Q: The target is acyl carrier protein from Lactobacillales: MLPTNTTVEIVSQLLVERFGVDENKVGNDLVFSRDLGADSLDIIEVVMQLEDKFEIRIADDDLENIQTMGDLVRIIDHEVASK
The starting antibody Fv, numbered sequentially along each chain, is: VH: QVQLVQSGAEVKKPGASVKVSCKASGYTFTHDSIHWVRQAPGQGLEWMGRIELRNGDTKYAPRLQDRVTMTRDTSTSTVYMELSSLRSEDTAVYYCARTLSDEDYGMDVWGQGTTVTVSS VL: DVVMTQSPLSLPVTLGQPASISCKSSQSSHSHRLSIVLNWFQQRPGQSPRRLIYKASNLASGVPDRFSGSGSGTDFTLKISRVEAEDVGVYYCMQTLFYPPTFGQGTRLEIK

The two are predicted to dock like this:
Amino acid sequence: MLPTNTTVEIVSQLLVERFGVDENKVGNDLVFSRDLGADSLDIIEVVMQLEDKFEIRIADDDLENIQTMGDLVRIIDHEVASK
Amino acid sequence: QVQLVQSGAEVKKPGASVKVSCKASGYTFTHDSIHWVRQAPGQGLEWMGRIELRNGDTKYAPRLQDRVTMTRDTSTSTVYMELSSLRSEDTAVYYCARTLSDEDYGMDVWGQGTTVTVSS
Amino acid sequence: DVVMTQSPLSLPVTLGQPASISCKSSQSSHSHRLSIVLNWFQQRPGQSPRRLIYKASNLASGVPDRFSGSGSGTDFTLKISRVEAEDVGVYYCMQTLFYPPTFGQGTRLEIK
């Protein structure tokens, strides 16, 4: 397919690369703090990379609500649809 | 009162390693990060890396990542920074500094500094 | 690496007069978030650095209120409303948002 990468696939690849986790352990239920040991600054850094990749802006209020990969995917899909 | 107390001054030859300790007192909680920052004589501050006390996760400055290792001993509330393959350019005062919480992102408490001299 | 450029690098000030130090980030992308991680430190001669300001404008505990911080985006300022003799030292800004964290090159404040 022309674009084979979904939001889930792109986010999964970034998390694997950044945190060194197994690809089969990333998914929408992944909890950043529990499963990756990510702190708030780690999450902000991930968000900035994804903002660049998707050419979007994620509001700081939305950042406070990101706890799982699914939260992040949902916010990204919303912002992409709105652009 | 929270304090960071560092190990004493070191004199090393090029090619050796140095391990500097940073002992936290005045609290027992492990949600903080310890950062290491160095300052060559007459120069500014250079961030070297940090270690999270909770889980031992580390992040190192790219220029140093092949030579620096940070570890923790939670039973003694002590963090260690080891720099290997020392060069004369590594002569500096080495500081540890704590981030009080991940929401603060600041280095609110600093150790007294450890002078490391690398000379042939 | 993101460069934090301070100006001036040397700041002679008469006692009791105001002082102002600028810190500018080389990175404009995502810079609206810099204020959450923008810190100011003071290093008196022979001492460890001491935090003055965190999150661009918040005064750290125990810091006199003659110090203040402001700014947003790429441009930040530290001000001392009335310089005292104890303010002699080097002042650094620092950012921790972009990897790796970086300090400004420092501003040496001296009494003239």
What is the site like?

A: It is acidic and largely helical, with target Asp39, Asp42, Glu45, Glu51, Asp52 and Asp60 around the hydrophobic Leu41, Ile44 and Met48. All structures and outcomes here are computed predictions, not measurements.

Q: What does light H32E/R33N do?

A: In CDR-L1, light His32 rests against target Arg57. Light Arg33 forms salt bridges with target Glu51 and Asp60, hydrogen-bonds to the Ile58 backbone and touches Leu63. Predicted binding is reduced, so the start remains the baseline. No reliable pose emerges, but removing a positive charge and adding a negative one probably suits this acidic patch poorly.

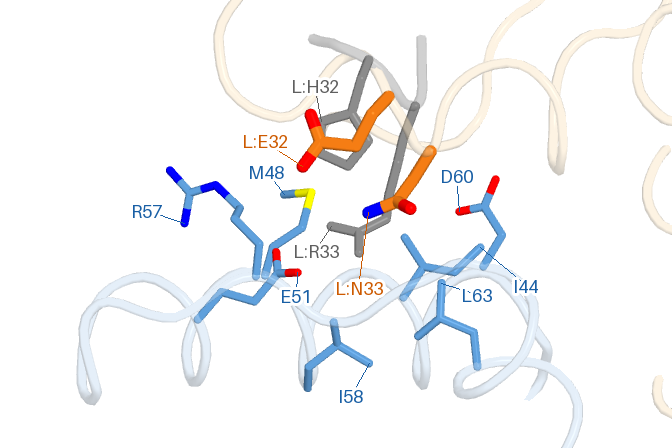
Light H32E/R33N near target Glu51, Arg57 and Asp60, with old side chains gray, new ones orange and target residues blue. Dashes in these pictures mark polar contacts in a single prediction; the text goes by what most predictions agree on, which may be fewer bonds.

Q: And light I36K/V37F?

A: Also in CDR-L1, light Ile36 only grazes target Ile44, as light Val37 does target Leu41. The calculation strongly favors this variant, which becomes the baseline. Light Lys36 forms a salt bridge with target Asp60, and light Phe37 packs against Leu41 and Ile44, although light Arg33 loses target Leu63. Either the charge pairing or the fuller hydrophobic contact could be responsible, or both.

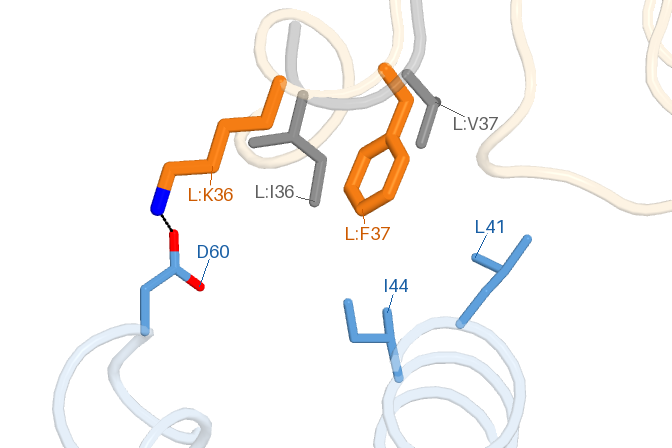
Light I36K/V37F with target Leu41, Ile44 and Asp60.

Q: How about heavy R54Q with light H30K?

A: Heavy Arg54 in CDR-H2 has no stable contact, whereas light His30 lies against target Met48 and hydrogen-bonds to Glu51 and Asp52. The variant is predicted to bind far worse. Its placement is uncertain, but lysine may be unable to reproduce the ring's fit, despite its complementary charge. The charge lost from the heavy chain could also matter.

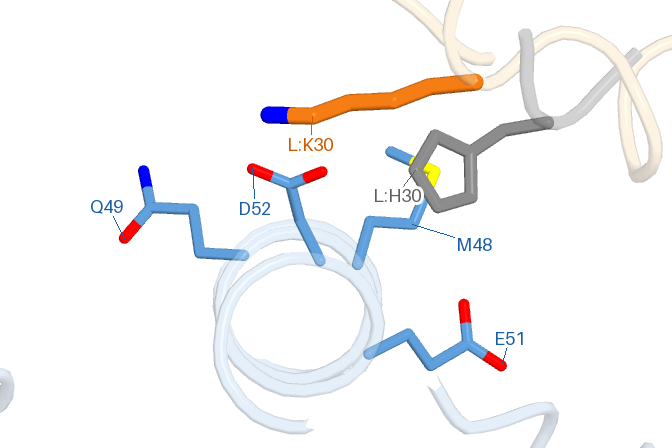
Light H30K beside target Met48, Glu51 and Asp52.

Q: What about heavy K59Y with light F98V?

A: Heavy Lys59 in CDR-H2 pairs with target Asp42 and Glu45, though it sits near the like-charged Arg18. Light Phe98 in CDR-L3 contacts target Met48. The pair is computed to be highly unfavorable and yields no dependable pose. Lost salt bridges and a smaller hydrophobic side chain are both plausible costs.

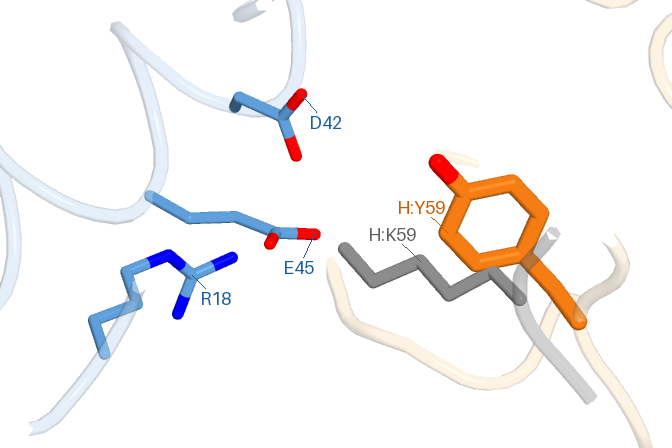
Heavy K59Y with target Arg18, Asp42 and Glu45.

Q: What happens with heavy F29S and light T96G?

A: Heavy Phe29 in CDR-H1 makes no consistent contact, and light Thr96 in CDR-L3 just brushes target Leu41. Predicted binding is essentially unchanged, and the baseline stays. The new residues are equally peripheral, which probably explains it. Elsewhere, heavy Asp104 now touches target Leu41 but also approaches the like-charged Asp39.

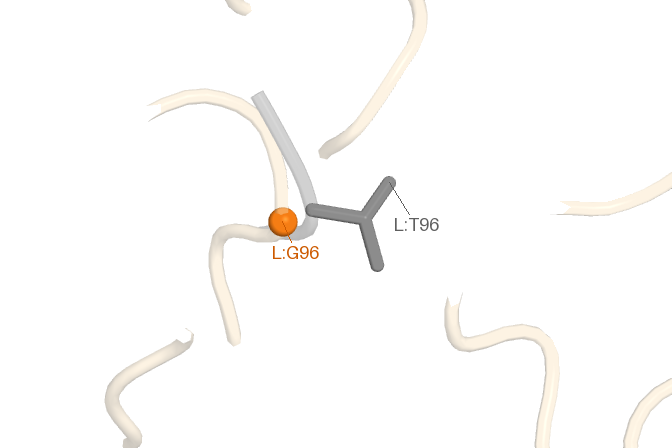
Light T96G, with no target residue near enough to draw.

Q: And heavy Y105L with light L97M?

A: Heavy Tyr105 in CDR-H3 lightly touches target Ser40 and Leu41 in this baseline, while light Leu97 in CDR-L3 sits against target Met48. The variant is strongly disfavored by the calculation. Both replacements can still make hydrophobic contacts, so shape may matter, but without a trustworthy pose the cause is unclear.

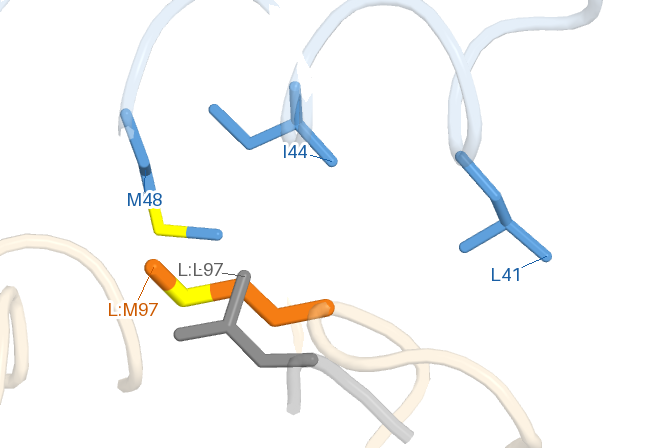
Light L97M near target Leu41, Ile44 and Met48.

Q: How does light R33Y/L97V fare?

A: Light Arg33 holds target Glu51, Asp60 and the Ile58 backbone, and light Leu97 meets target Met48. This variant is predicted to bind worse. Light Tyr33 hydrogen-bonds to target Glu51 and lies against Ile44, Met48 and Leu63, while light Val97 contacts target Leu41 instead of Met48. The added packing may not repay the lost salt bridges, or the shorter valine may be the cost.

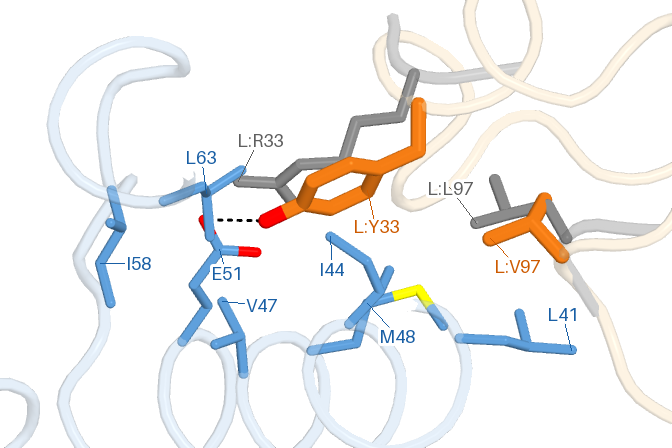
Light R33Y/L97V among target Leu41, Ile44, Met48, Glu51 and Leu63.

Q: What about heavy D57T with light R33L?

A: Heavy Asp57 in CDR-H2 scarcely reaches target Gly37, and light Arg33 has the same polar contacts as before. Predicted binding is reduced. Heavy Thr57 makes no lasting contact, and light Leu33 packs against target Met48 and Leu63. Light His32 picks up hydrogen bonds to target Glu51 and the Ile58 backbone, but these probably cannot replace the salt bridges.

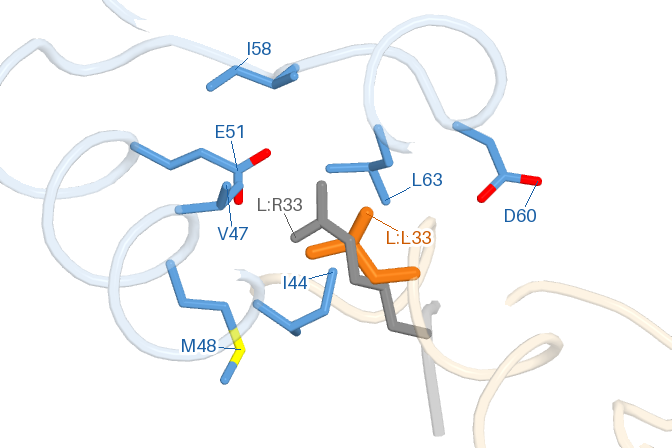
Light R33L with target Met48, Glu51, Asp60 and Leu63.

Q: And heavy E52K with light R33Y?

A: Heavy Glu52 in CDR-H2 sits close to target Asp39 and Asp42, acid against acid, while light Arg33 still pairs with target Glu51 and Asp60. The combination is computed to be favorable and becomes the baseline. Heavy Lys52 forms salt bridges with both Asp39 and Asp42. Light Tyr33 contacts target Val47, Met48 and Leu63 and hydrogen-bonds to Glu51 and the Ile58 backbone. Since light R33Y also appears in a disfavored variant, turning repulsion into attraction is the likelier explanation, though neither substitution is tested alone.

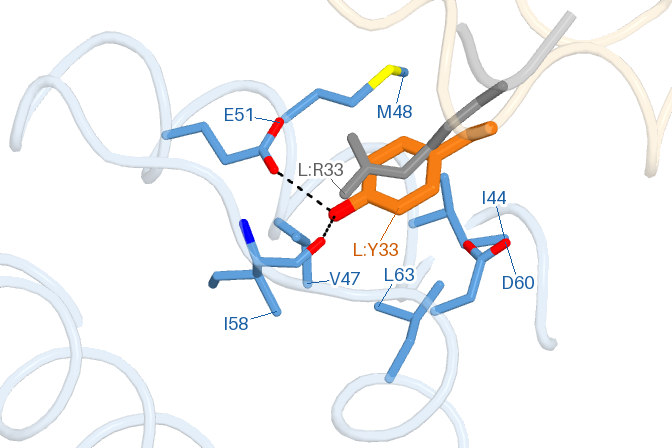
Light R33Y with target Val47, Met48, Glu51, Ile58 and Leu63.

Q: What does heavy K59Y do alongside light H30I?

A: Heavy Lys59 pairs with target Glu45. Light His30 rests against target Met48 and Glu51, hydrogen-bonding to Asp52 and the Met48 backbone. Predicted binding is sharply reduced, with no convincing pose. A reasonable inference is that tyrosine cannot supply the charge, nor isoleucine the hydrogen bonds.

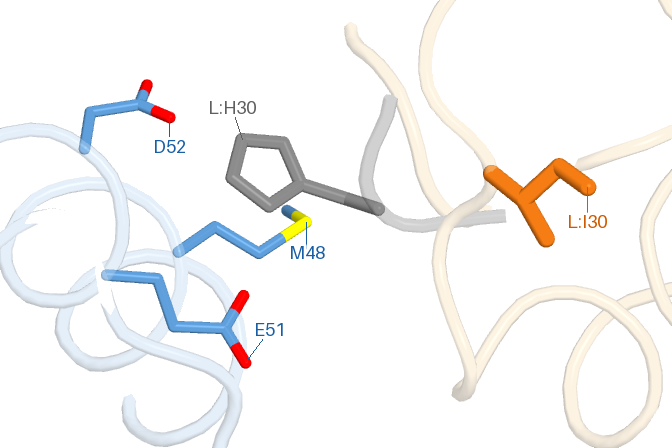
Light H30I laid onto the baseline's pose, beside target Met48, Glu51 and Asp52.

Q: How about heavy Y105H with light H30W?

A: Heavy Tyr105 now packs against target Ser40 and Leu41 and hydrogen-bonds to their backbones, and light His30 sits as just described. The calculation heavily disfavors the pair. Heavy His105 touches target Asp39 and Leu41 and bonds to Ser40. Light Trp30 contacts target Met48 and Asp52 without hydrogen bonds. Light His32 also loses its bond to target Glu51, and light Tyr33 its bond to the Ile58 backbone, suggesting that the bulky tryptophan disturbs the loop.

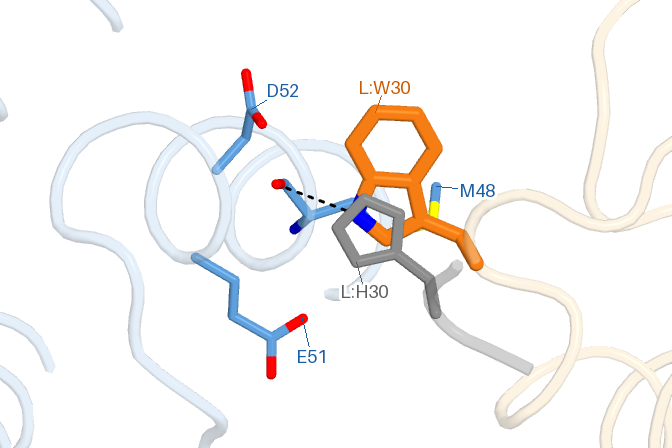
Light H30W with target Met48, Glu51 and Asp52.

Q: And light H32N/Y33R?

A: Light His32 hydrogen-bonds to target Glu51 and touches Arg57, while light Tyr33 combines hydrophobic packing with its bonds to target Glu51 and Ile58. Predicted binding is improved, making this the baseline. Light Asn32 only skims target Asp60, but light Arg33 regains its salt bridges to Glu51 and Asp60 and keeps the Ile58 and Leu63 contacts. Heavy Ser101 also meets target Asp39. Charge pairing seems to suit this spot better than aromatic packing, although the asparagine may contribute.

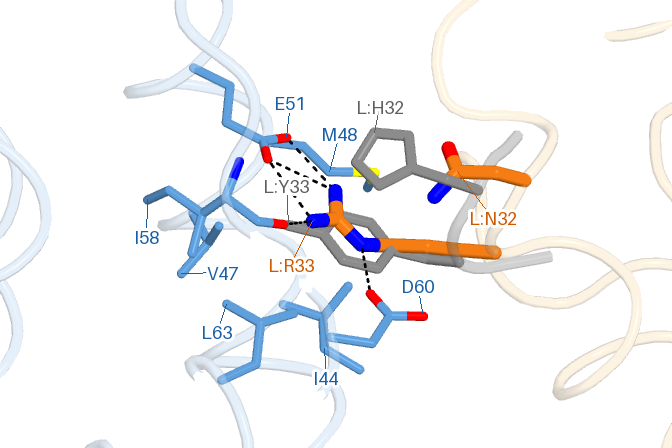
Light H32N/Y33R with target Glu51, Ile58, Asp60 and Leu63.

Q: What happens with heavy E103I/Y105F?

A: In CDR-H3, heavy Glu103 has no persistent contact, and heavy Tyr105 bonds to the backbones of target Ser40 and Leu41. The variant is computed to be unfavorable. Heavy Ile103 finds no partner either, and heavy Phe105 keeps the packing but loses the hydrogen bonds, so the missing hydroxyl is a likely cause.

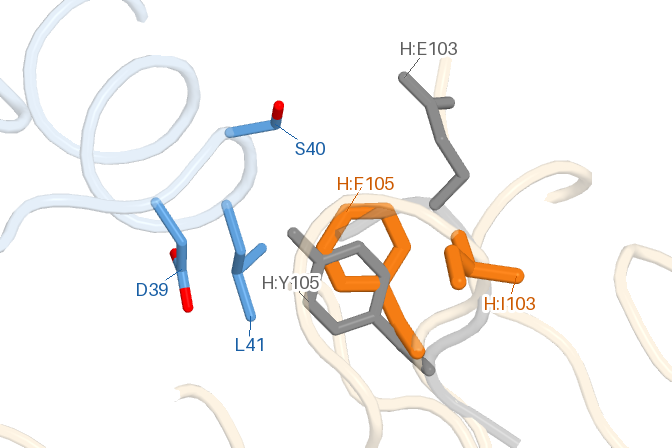
Heavy E103I/Y105F near target Asp39, Ser40 and Leu41.

Q: What about heavy D102L with light S29K?

A: Heavy Asp102 in CDR-H3 grazes target Ser40, and light Ser29 in CDR-L1 grazes target Asp52 and Arg57. The variant is predicted to bind much worse. Heavy Leu102 remains marginal, and light Lys29 gains a salt bridge to target Asp52, but heavy Lys52 loses its bridge to target Asp39. That loss may contribute, though the contacts do not explain so large a drop.

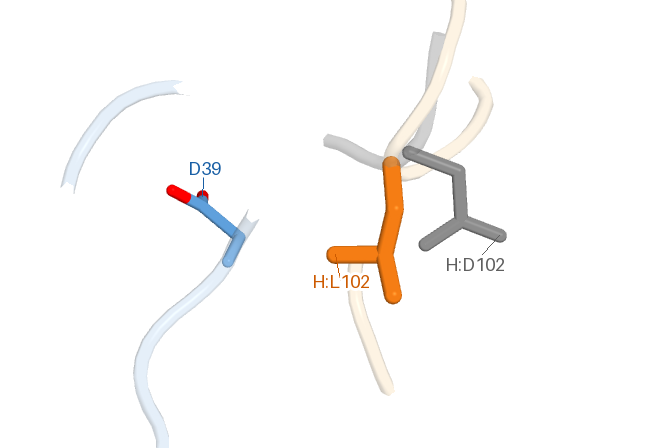
Heavy D102L beside target Asp39.

Q: And heavy L100D with light H30L?

A: Heavy Leu100 in CDR-H3 has no regular target contact, while light His30 touches target Met48 and hydrogen-bonds to Glu51 and Asp52. Predicted binding is greatly reduced, and the pose is unresolved. Leucine cannot make those hydrogen bonds, and the new aspartate could unsettle its loop or repel the acidic target.

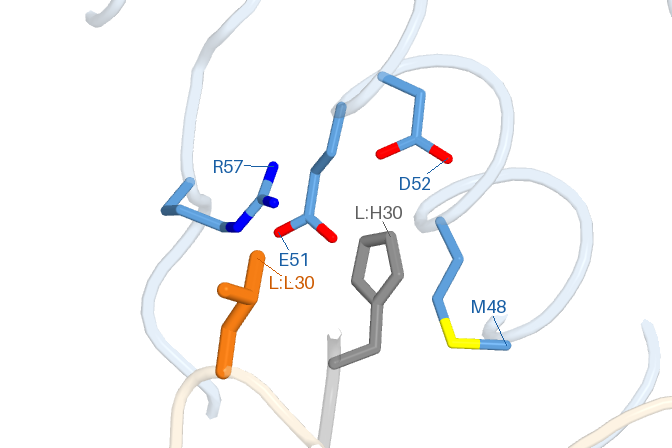
Light H30L laid onto the baseline's pose, with target Met48, Glu51, Asp52 and Arg57.

Q: Which design ranks highest overall?

A: The one carrying heavy E52K and light H32N/I36K/V37F: VH: QVQLVQSGAEVKKPGASVKVSCKASGYTFTHDSIHWVRQAPGQGLEWMGRIKLRNGDTKYAPRLQDRVTMTRDTSTSTVYMELSSLRSEDTAVYYCARTLSDEDYGMDVWGQGTTVTVSS VL: DVVMTQSPLSLPVTLGQPASISCKSSQSSHSNRLSKFLNWFQQRPGQSPRRLIYKASNLASGVPDRFSGSGSGTDFTLKISRVEAEDVGVYYCMQTLFYPPTFGQGTRLEIK
It is predicted to bind far better than the start, with moderate confidence in the modelled interface.

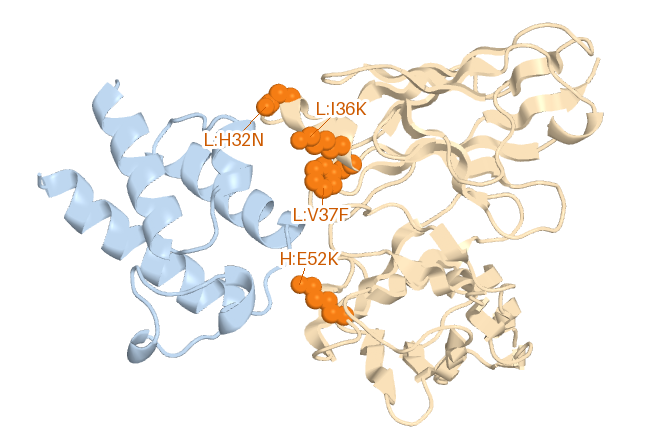
The whole final complex, with the target pale blue, the binder pale orange and side chains that differ from the start as orange spheres.

Q: What does this target want from a binder?

A: The predictions favor well-placed positive charges around a hydrophobic center. Heavy Lys52 pairs with target Asp39 and Asp42, heavy Lys59 with Glu45, light Arg33 with Glu51 and Asp60, and light Lys36 can also reach Asp60. In the center, light Phe37 covers target Leu41 and Ile44, while light Leu97 and Phe98 cover Met48. The calculation also favors two rings that both pack and hydrogen-bond: light His30 at target Glu51 and Asp52, and heavy Tyr105 at target Ser40 and Leu41.

It disfavors every variant that replaces light His30, light Leu97, heavy Lys59 or heavy Tyr105, though the substitutions come in pairs, so individual roles remain inferred. The predictions also argue against facing the target's acids with more acid, or adding positive charge at the expense of an existing hydrogen bond or salt bridge.